# Replacements in a minibinder against Tasmanian devil galectin

The target is a galectin from Sarcophilus harrisii.

Target sequence, possibly a single domain: MMPGMTLKLKGKITDDSDGFVINLGHSPKDIVLHFNPRFEEDVIVCNSQVCGKWQKEYRDDHLCFEPGDEIKLLVTFDEDEFQVKLPDGYQVTFPNRESCCHISYCCVKGGFSLTAFKLE

Starting binder: GSFRLEYTTIAKGIEYLVVIIDYDDGSEDIYVYYVDDLETLFIEDDDGIIYKKLVKQAKKIVSN

Structure prediction before any mutation:
Amino acid sequence: MMPGMTLKLKGKITDDSDGFVINLGHSPKDIVLHFNPRFEEDVIVCNSQVCGKWQKEYRDDHLCFEPGDEIKLLVTFDEDEFQVKLPDGYQVTFPNRESCCHISYCCVKGGFSLTAFKLE
Amino acid sequence: GSFRLEYTTIAKGIEYLVVIIDYDDGSEDIYVYYVDDLETLFIEDDDGIIYKKLVKQAKKIVSN
């Protein structure tokens, strides 16, 4: 995945979930975007991970979906930032801390039942 | 280069890790592992109907 490409994820949020995780980066221990909606806290948490170590956490209070919903997320990035477009059109912004120009890894876990994954 | 997608899924009360690797030549590899409390236990093997179902779902997820 290169700057200017769009990652599309579709899935259903499980009914009893307290959250889910989408990780983008180069490996399980080298994550340039960690995207973690948390339903009990009513927040979206974003971070990065370098050599298995979590960095400074960013929080966005704009959580517009809930357990049981079927949603689409669109991820884009450039050298400065990541953008995650939510179902209502709001964009969560997170800095590209390492000025990453290439993404080769995605992990989807927790209460999100993935149904479509497309890089375009 | 390649792109690696990992996701978790549940079938009949058991959690699995599905790994899809897409290569530049348009080929792909799909691996299915058991997820337990301590480690992922299993590489690609035919466990009958569940394995084939999870592989079919993986292909559908990335084909659209």
């Amino acid at each position: 995945m290169m700057p200017g490409m769009t990652l599309k994820l579709k899935g259903k949020i499980t009914d009893d979930s307290d959250g889910f995780v989408i990780n983008l980066g180069h490996s399980p221990k080298d994550i340039v975007l960690h995207f973690n909606p948390r339903f009990e806290e009513d927040v979206i948490v974003c971070n990065s991970q370098v050599c298995g170590k979590w960095q400074k956490e960013y929080r966005d209070d704009h959580l517009c979906f809930e357990p049981g919903d079927e949603i689409k997320l669109l991820v884009t990035f450039d050298e400065d930032e990541f953008q995650v477009k939510l179902p209502d059109g709001y964009q969560v912004t997170f800095p590209n801390r390492e000025s990453c120009c290439h993404i080769s890894y995605c992990c989807v876990k927790g209460g999100f039942s993935l149904t479509a994954f497309k890089l375009e | 280069g390649s792109f690696r997608l990992e996701y978790t899924t549940i079938a009949k009360g058991i959690e699995y890790l599905v790994v899809i690797i897409d290569y530049d030549d348009g080929s792909e590899d799909i691996y299915v592992y058991y997820v337990d409390d301590l480690e992922t236990l299993f590489i690609e093997d035919d466990d009958g109907i569940i394995y084939k179902k999870l592989v079919k779902q993986a292909k559908k997820i990335v084909s659209n």

All structures and outcomes here are computed predictions, with no binding measurements behind them.

## 1. T8->L, I61->Y

Binder T8 makes a backbone hydrogen bond with target V108, while the helix residue I61 rests on target L114 through F117. This pair is predicted to weaken the interaction greatly. No reliable pose emerges. Tyrosine may be too bulky here, but either replacement could be responsible.

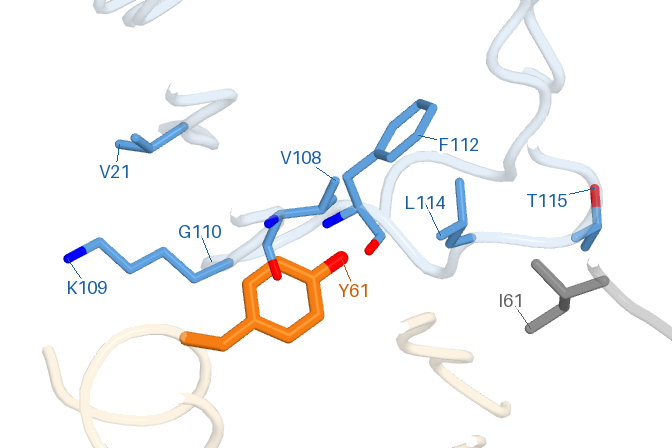
I61->Y overlaid on the earlier pose, with the old side chain gray, the new one orange and target residues, including L114 and T115, blue. Only one of the repeated predictions is pictured each time, with dashes for its possible hydrogen bonds; the text follows the consensus of the predictions, so the two can differ.

## 2. F3->L, E6->R, Y7->E, N64->K

On the binder's first strand, F3 covers target I103 through C106 and F117, E6 hydrogen-bonds to target Y105, and Y7 meets target V108 and L114. The terminal N64 bonds to target K118. Should these replacements be adopted, the target is expected to be held far more weakly. The pose is uncertain, though a charge facing valine and leucine is one plausible cost.

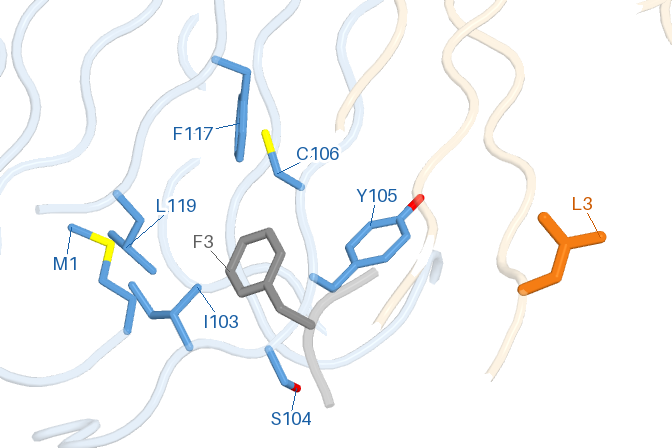
F3->L overlaid on the earlier pose, beside target I103 and F117.

## 3. F3->Y, V62->T

Binder F3 fills a largely nonpolar patch, while V62 on the helix only grazes target F117. Predicted affinity falls below that of the best design so far. Y3 touches target S104, F117 and L119 but loses I103, Y105 and C106. Its hydroxyl may suit the patch poorly, although T62 could contribute.

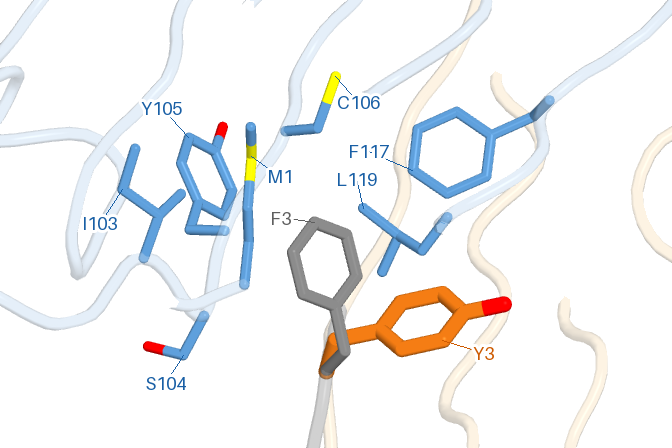
F3->Y with target S104, F117 and L119.

## 4. S2->F, F3->V, L5->I, E6->Y

Binder S2 brushes target S104, F3 and L5 share target C106 and F117, and E6 bonds to target Y105. Checked in silico, this looks like a major downgrade. The binder cannot be placed confidently. Beta-branched side chains favor strands, but may fill this surface less well.

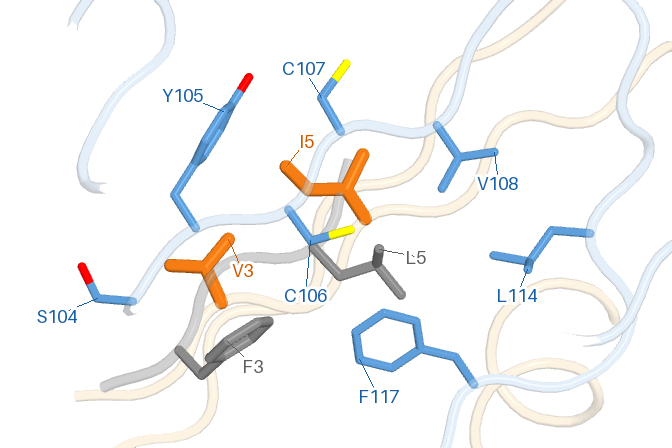
F3->V and L5->I overlaid on the earlier pose, near target C106 and F117.

## 5. F3->M, R4->K, L5->V, E6->Q

Binder R4 and E6 pair with the target backbone at S104, C106 and V108, while F3 and L5 lie against target F117. The computed verdict is strongly detrimental. There is no dependable pose to inspect, but individually mild changes may add up along one strand.

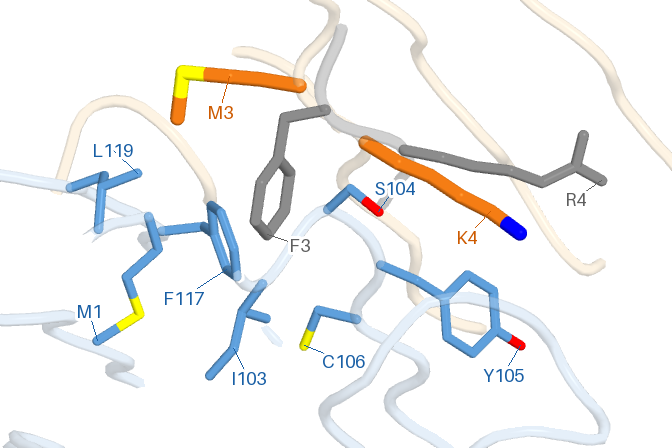
F3->M and R4->K overlaid on the earlier pose, near target Y105 and F117.

## 6. F3->L, R4->K

Binder F3 reaches target I103 and C106, and R4 leans on target Y105. The pair weakens the modelled interaction. K4 keeps arginine's contacts, whereas L3 loses target I103 and C106, making the smaller leucine the likelier cause.

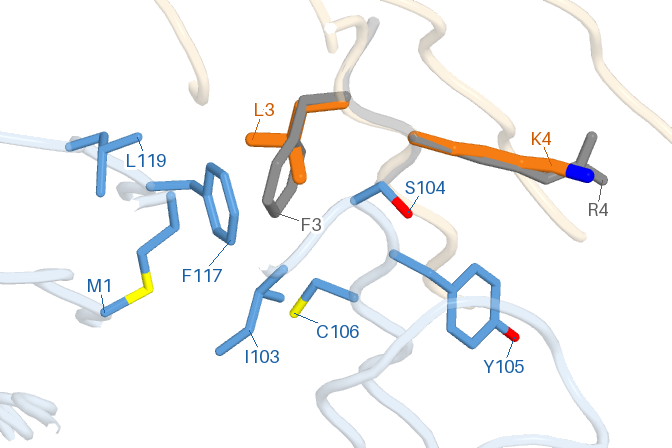
F3->L and R4->K with target I103, Y105 and C106.

## 7. S2->P, A11->Y, E28->L, I49->K

The binder's loop residue S2 skims target S104. A11 and E28 on its strands and I49 on its helix make no lasting target contact. With these replacements, the target is expected to be held more tightly, and all four carry forward. Contacts at these positions are unchanged, so they do not explain the gain.

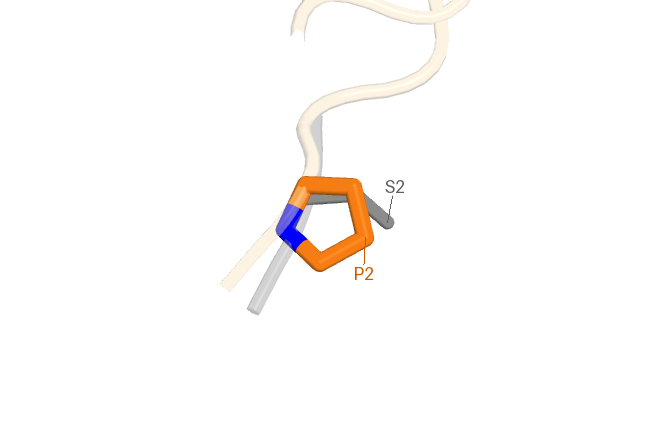
S2->P, with no target residue close enough to draw.

## 8. P2->L, F3->H, Y7->L, I61->R

Binder P2 grazes target S104, F3 now also reaches target L119, and Y7 and I61 share target L114. Predicted affinity stands far below that of the best design so far. No trustworthy pose results, perhaps because histidine and arginine bring polar groups onto nonpolar surfaces.

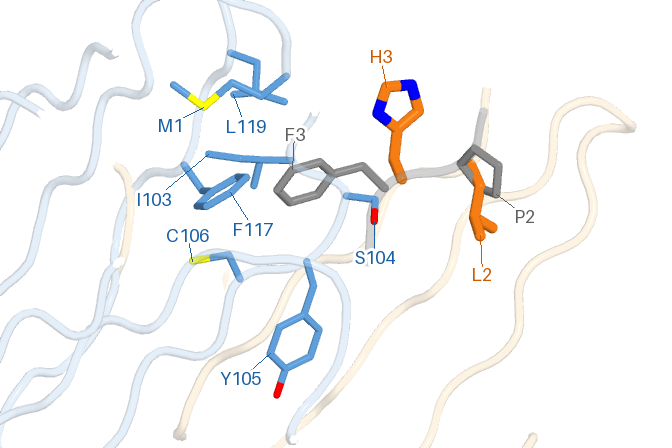
F3->H and P2->L overlaid on the earlier pose, near target S104 and F117.

## 9. F3->M, Y7->R

Both binder rings cover hydrophobic ground, F3 around target F117 and Y7 at target V108 and L114. In silico, this looks like a severe downgrade. The binding mode is unresolved, but losing both rings while adding a charge probably undermines the packing.

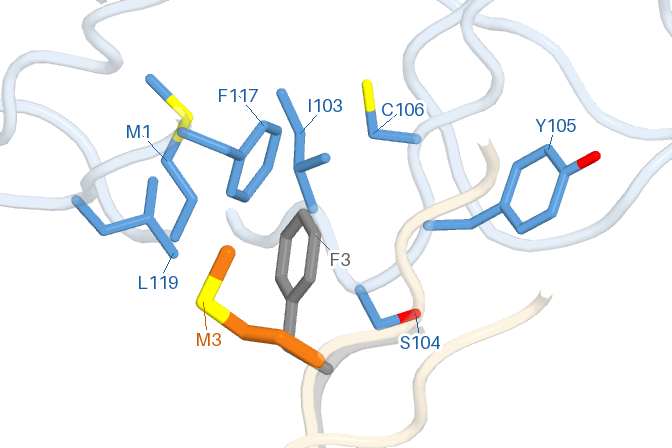
F3->M overlaid on the earlier pose, beside target I103 and F117.

## 10. D22->I, E44->L

Neither D22, on the binder's second strand, nor E44, in a loop, touches the target consistently. The computed verdict is beneficial, and both replacements carry forward. I22 now lies against target F117, while L44 makes no steady contact. Trading a carboxylate for hydrocarbon beside that ring is the likelier explanation, though it is not tested alone.

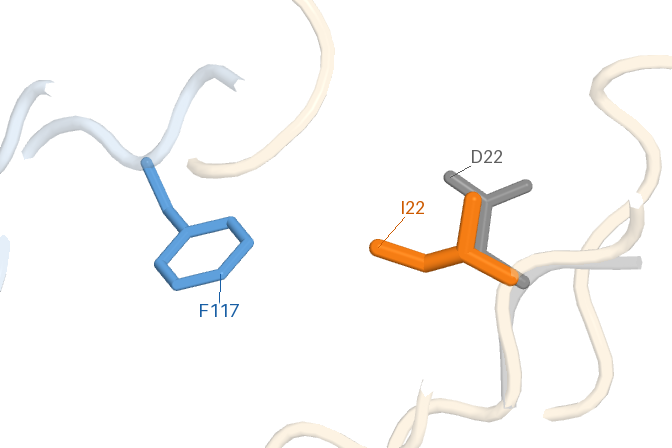
D22->I beside target F117.

## 11. F3->H, R4->Y, T8->W, I61->H

Binder F3 spans target I103 through C106, R4 and T8 pair with the target strand, and I61 covers target L114 through A116. This set is predicted to weaken the interaction sharply.

H3 bonds to the backbone of target M1 and retains packing only with L119. Y4 preserves its contacts, but W8 trades the bond with target V108 for contact with K109, and binder Y7 also leaves V108. H61 gains bonds to the target backbone at L114 and T115. New hydrogen bonds apparently fail to repay the lost packing and pairing.

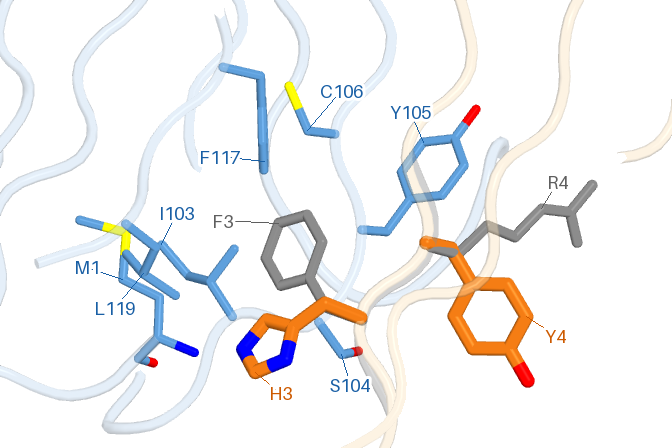
F3->H and R4->Y with target M1, Y105 and L119.

## 12. P2->D, F3->L, R4->K, V62->L

Binder P2 brushes target S104, F3 occupies its usual patch, R4 lies along target Y105, and V62 now rests on target F117. Should these be adopted, the predicted hold is about equally tight, and they are not kept.

L3 again loses target I103 and C106. However, L62 stays on target F117, binder I61 adds packing there, and binder N64 gains target T115 and A116. The helix may be offsetting the cost seen in design 6.

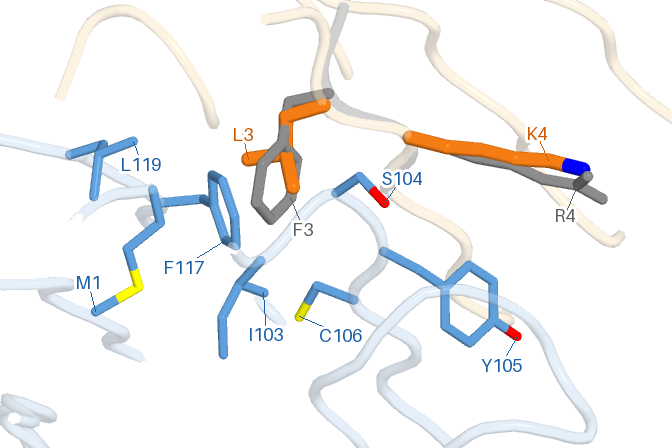
F3->L and R4->K with target S104, Y105 and F117.

## 13. E15->L, D45->K

Binder E15, on the second strand, and D45, in a loop, have no stable target partner. Computed affinity stands about level with that of the best design so far, which is retained. Neither new side chain engages the target, which probably explains the indifference.

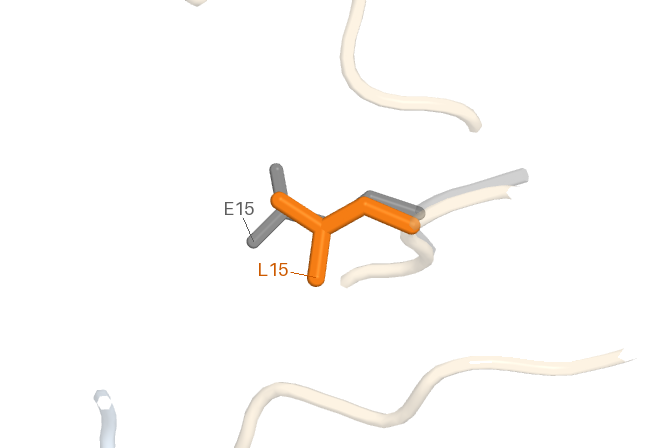
E15->L, with no target residue near enough to show.

## 14. F3->D, I22->L

Binder F3 and I22 both press against target F117. Checked in silico, the pair looks like a downgrade. D3 keeps only target S104, and L22 has no steady contact. Aspartate seems too short and polar for the patch, and leucine's different branching may add to the loss.

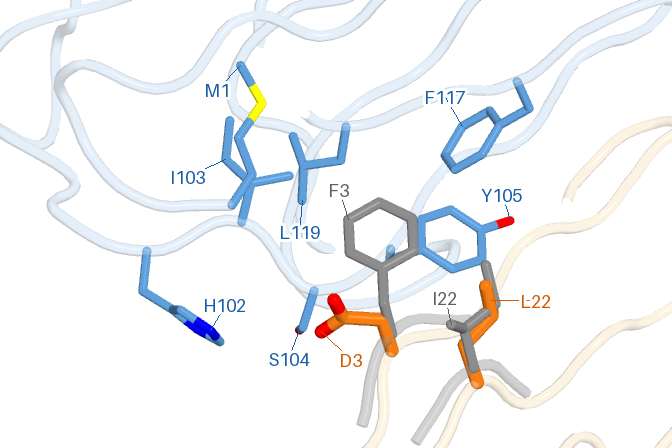
F3->D and I22->L with target S104 and F117.

## 15. P2->I, F3->Q, E6->F, I22->A

Binder P2 skims target S104, F3 and I22 share target F117, and E6 bonds to target Y105. The modelled verdict is heavily detrimental.

I2 now reaches target M1, L7, Y105 and F117, while Q3 makes only a backbone bond with target S104. F6 keeps the strand pairing but lacks the side-chain hydrogen bond, and A22 loses contact. The binder's N-terminus seems to rearrange without making up for these losses.

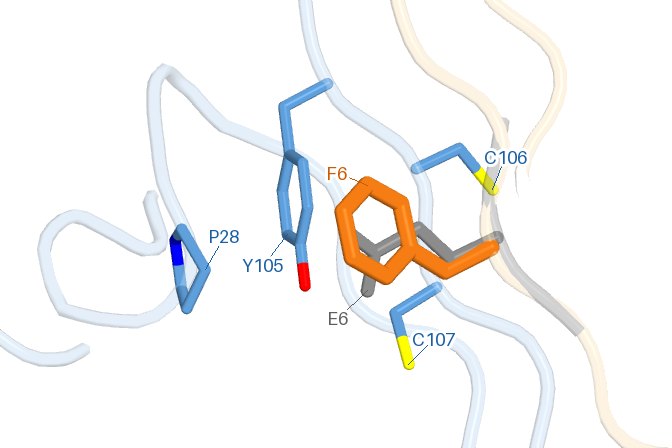
E6->F with target P28, Y105 and C107.

## 16. R4->M, L5->V, E6->D, I61->E

Binder R4 and E6 lie against target Y105, L5 touches target C106, L114 and F117, and I61 covers target L114 through A116. These replacements greatly weaken the predicted interaction.

M4 and D6 keep their partners, but V5 loses target L114, E61 loses target A116, and binder T8 no longer bonds to target V108. Those losses look modest for such a drop, so partly burying the charge of E61 may matter too.

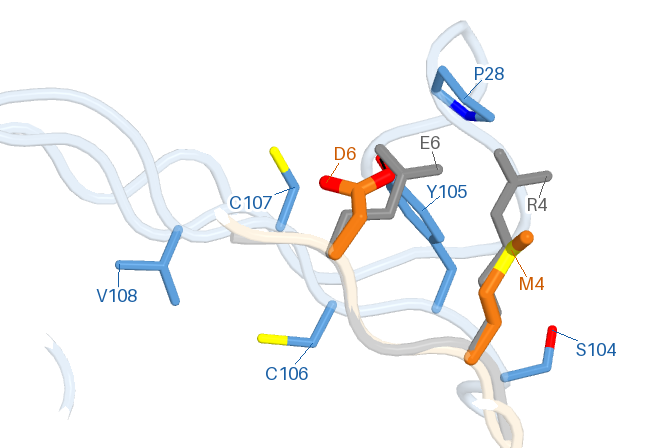
E6->D and R4->M with target Y105 and C107.

## 17. P2->L, L5->V, I22->V, I61->P

Binder P2 grazes target S104, while L5 and I22 touch target F117 and I61 bonds to its backbone. With this set, the target is expected to be held far more weakly. No convincing pose is found. Proline lacks a backbone NH and may distort the helix, while the valines offer less reach.

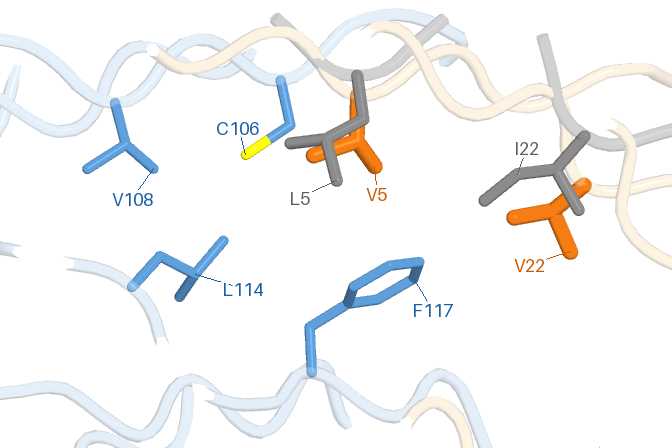
L5->V and I22->V with target C106, L114 and F117.

## What this target wants from a binder

The best design overall is design 10, carrying S2->P, A11->Y, D22->I, E28->L, E44->L and I49->K.

Final sequence: GPFRLEYTTIYKGIEYLVVIIIYDDGSLDIYVYYVDDLETLFILDDDGKIYKKLVKQAKKIVSN

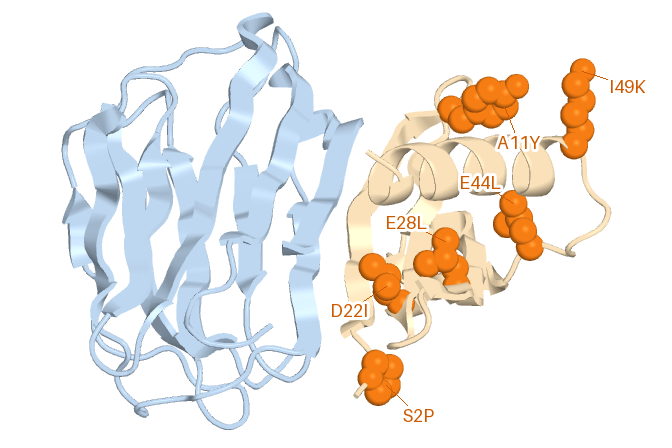
The final complex, with the target pale blue, the binder pale orange and side chains that differ from the start as orange spheres.

The predictions favor a binder that extends the target's sheet, with R4, E6 and T8 pairing along the backbone of target S104, C106 and V108, and the E6 side chain bonding to target Y105.

Around that strand, they favor hydrophobic packing. Phenylalanine at binder position 3 covers the patch around target I103 and F117 most fully, while L5 and Y7 extend the packing to target L114 and V108. Aliphatic residues at binder positions 22 and 62 also meet target F117, and I61 covers target L114 through A116.

Designs with polar or charged replacements at positions 3, 7 or 61, beta-branched residues at 5, or proline at 61 all have weaker predicted binding. Each combines several replacements, so these are patterns to avoid rather than isolated effects.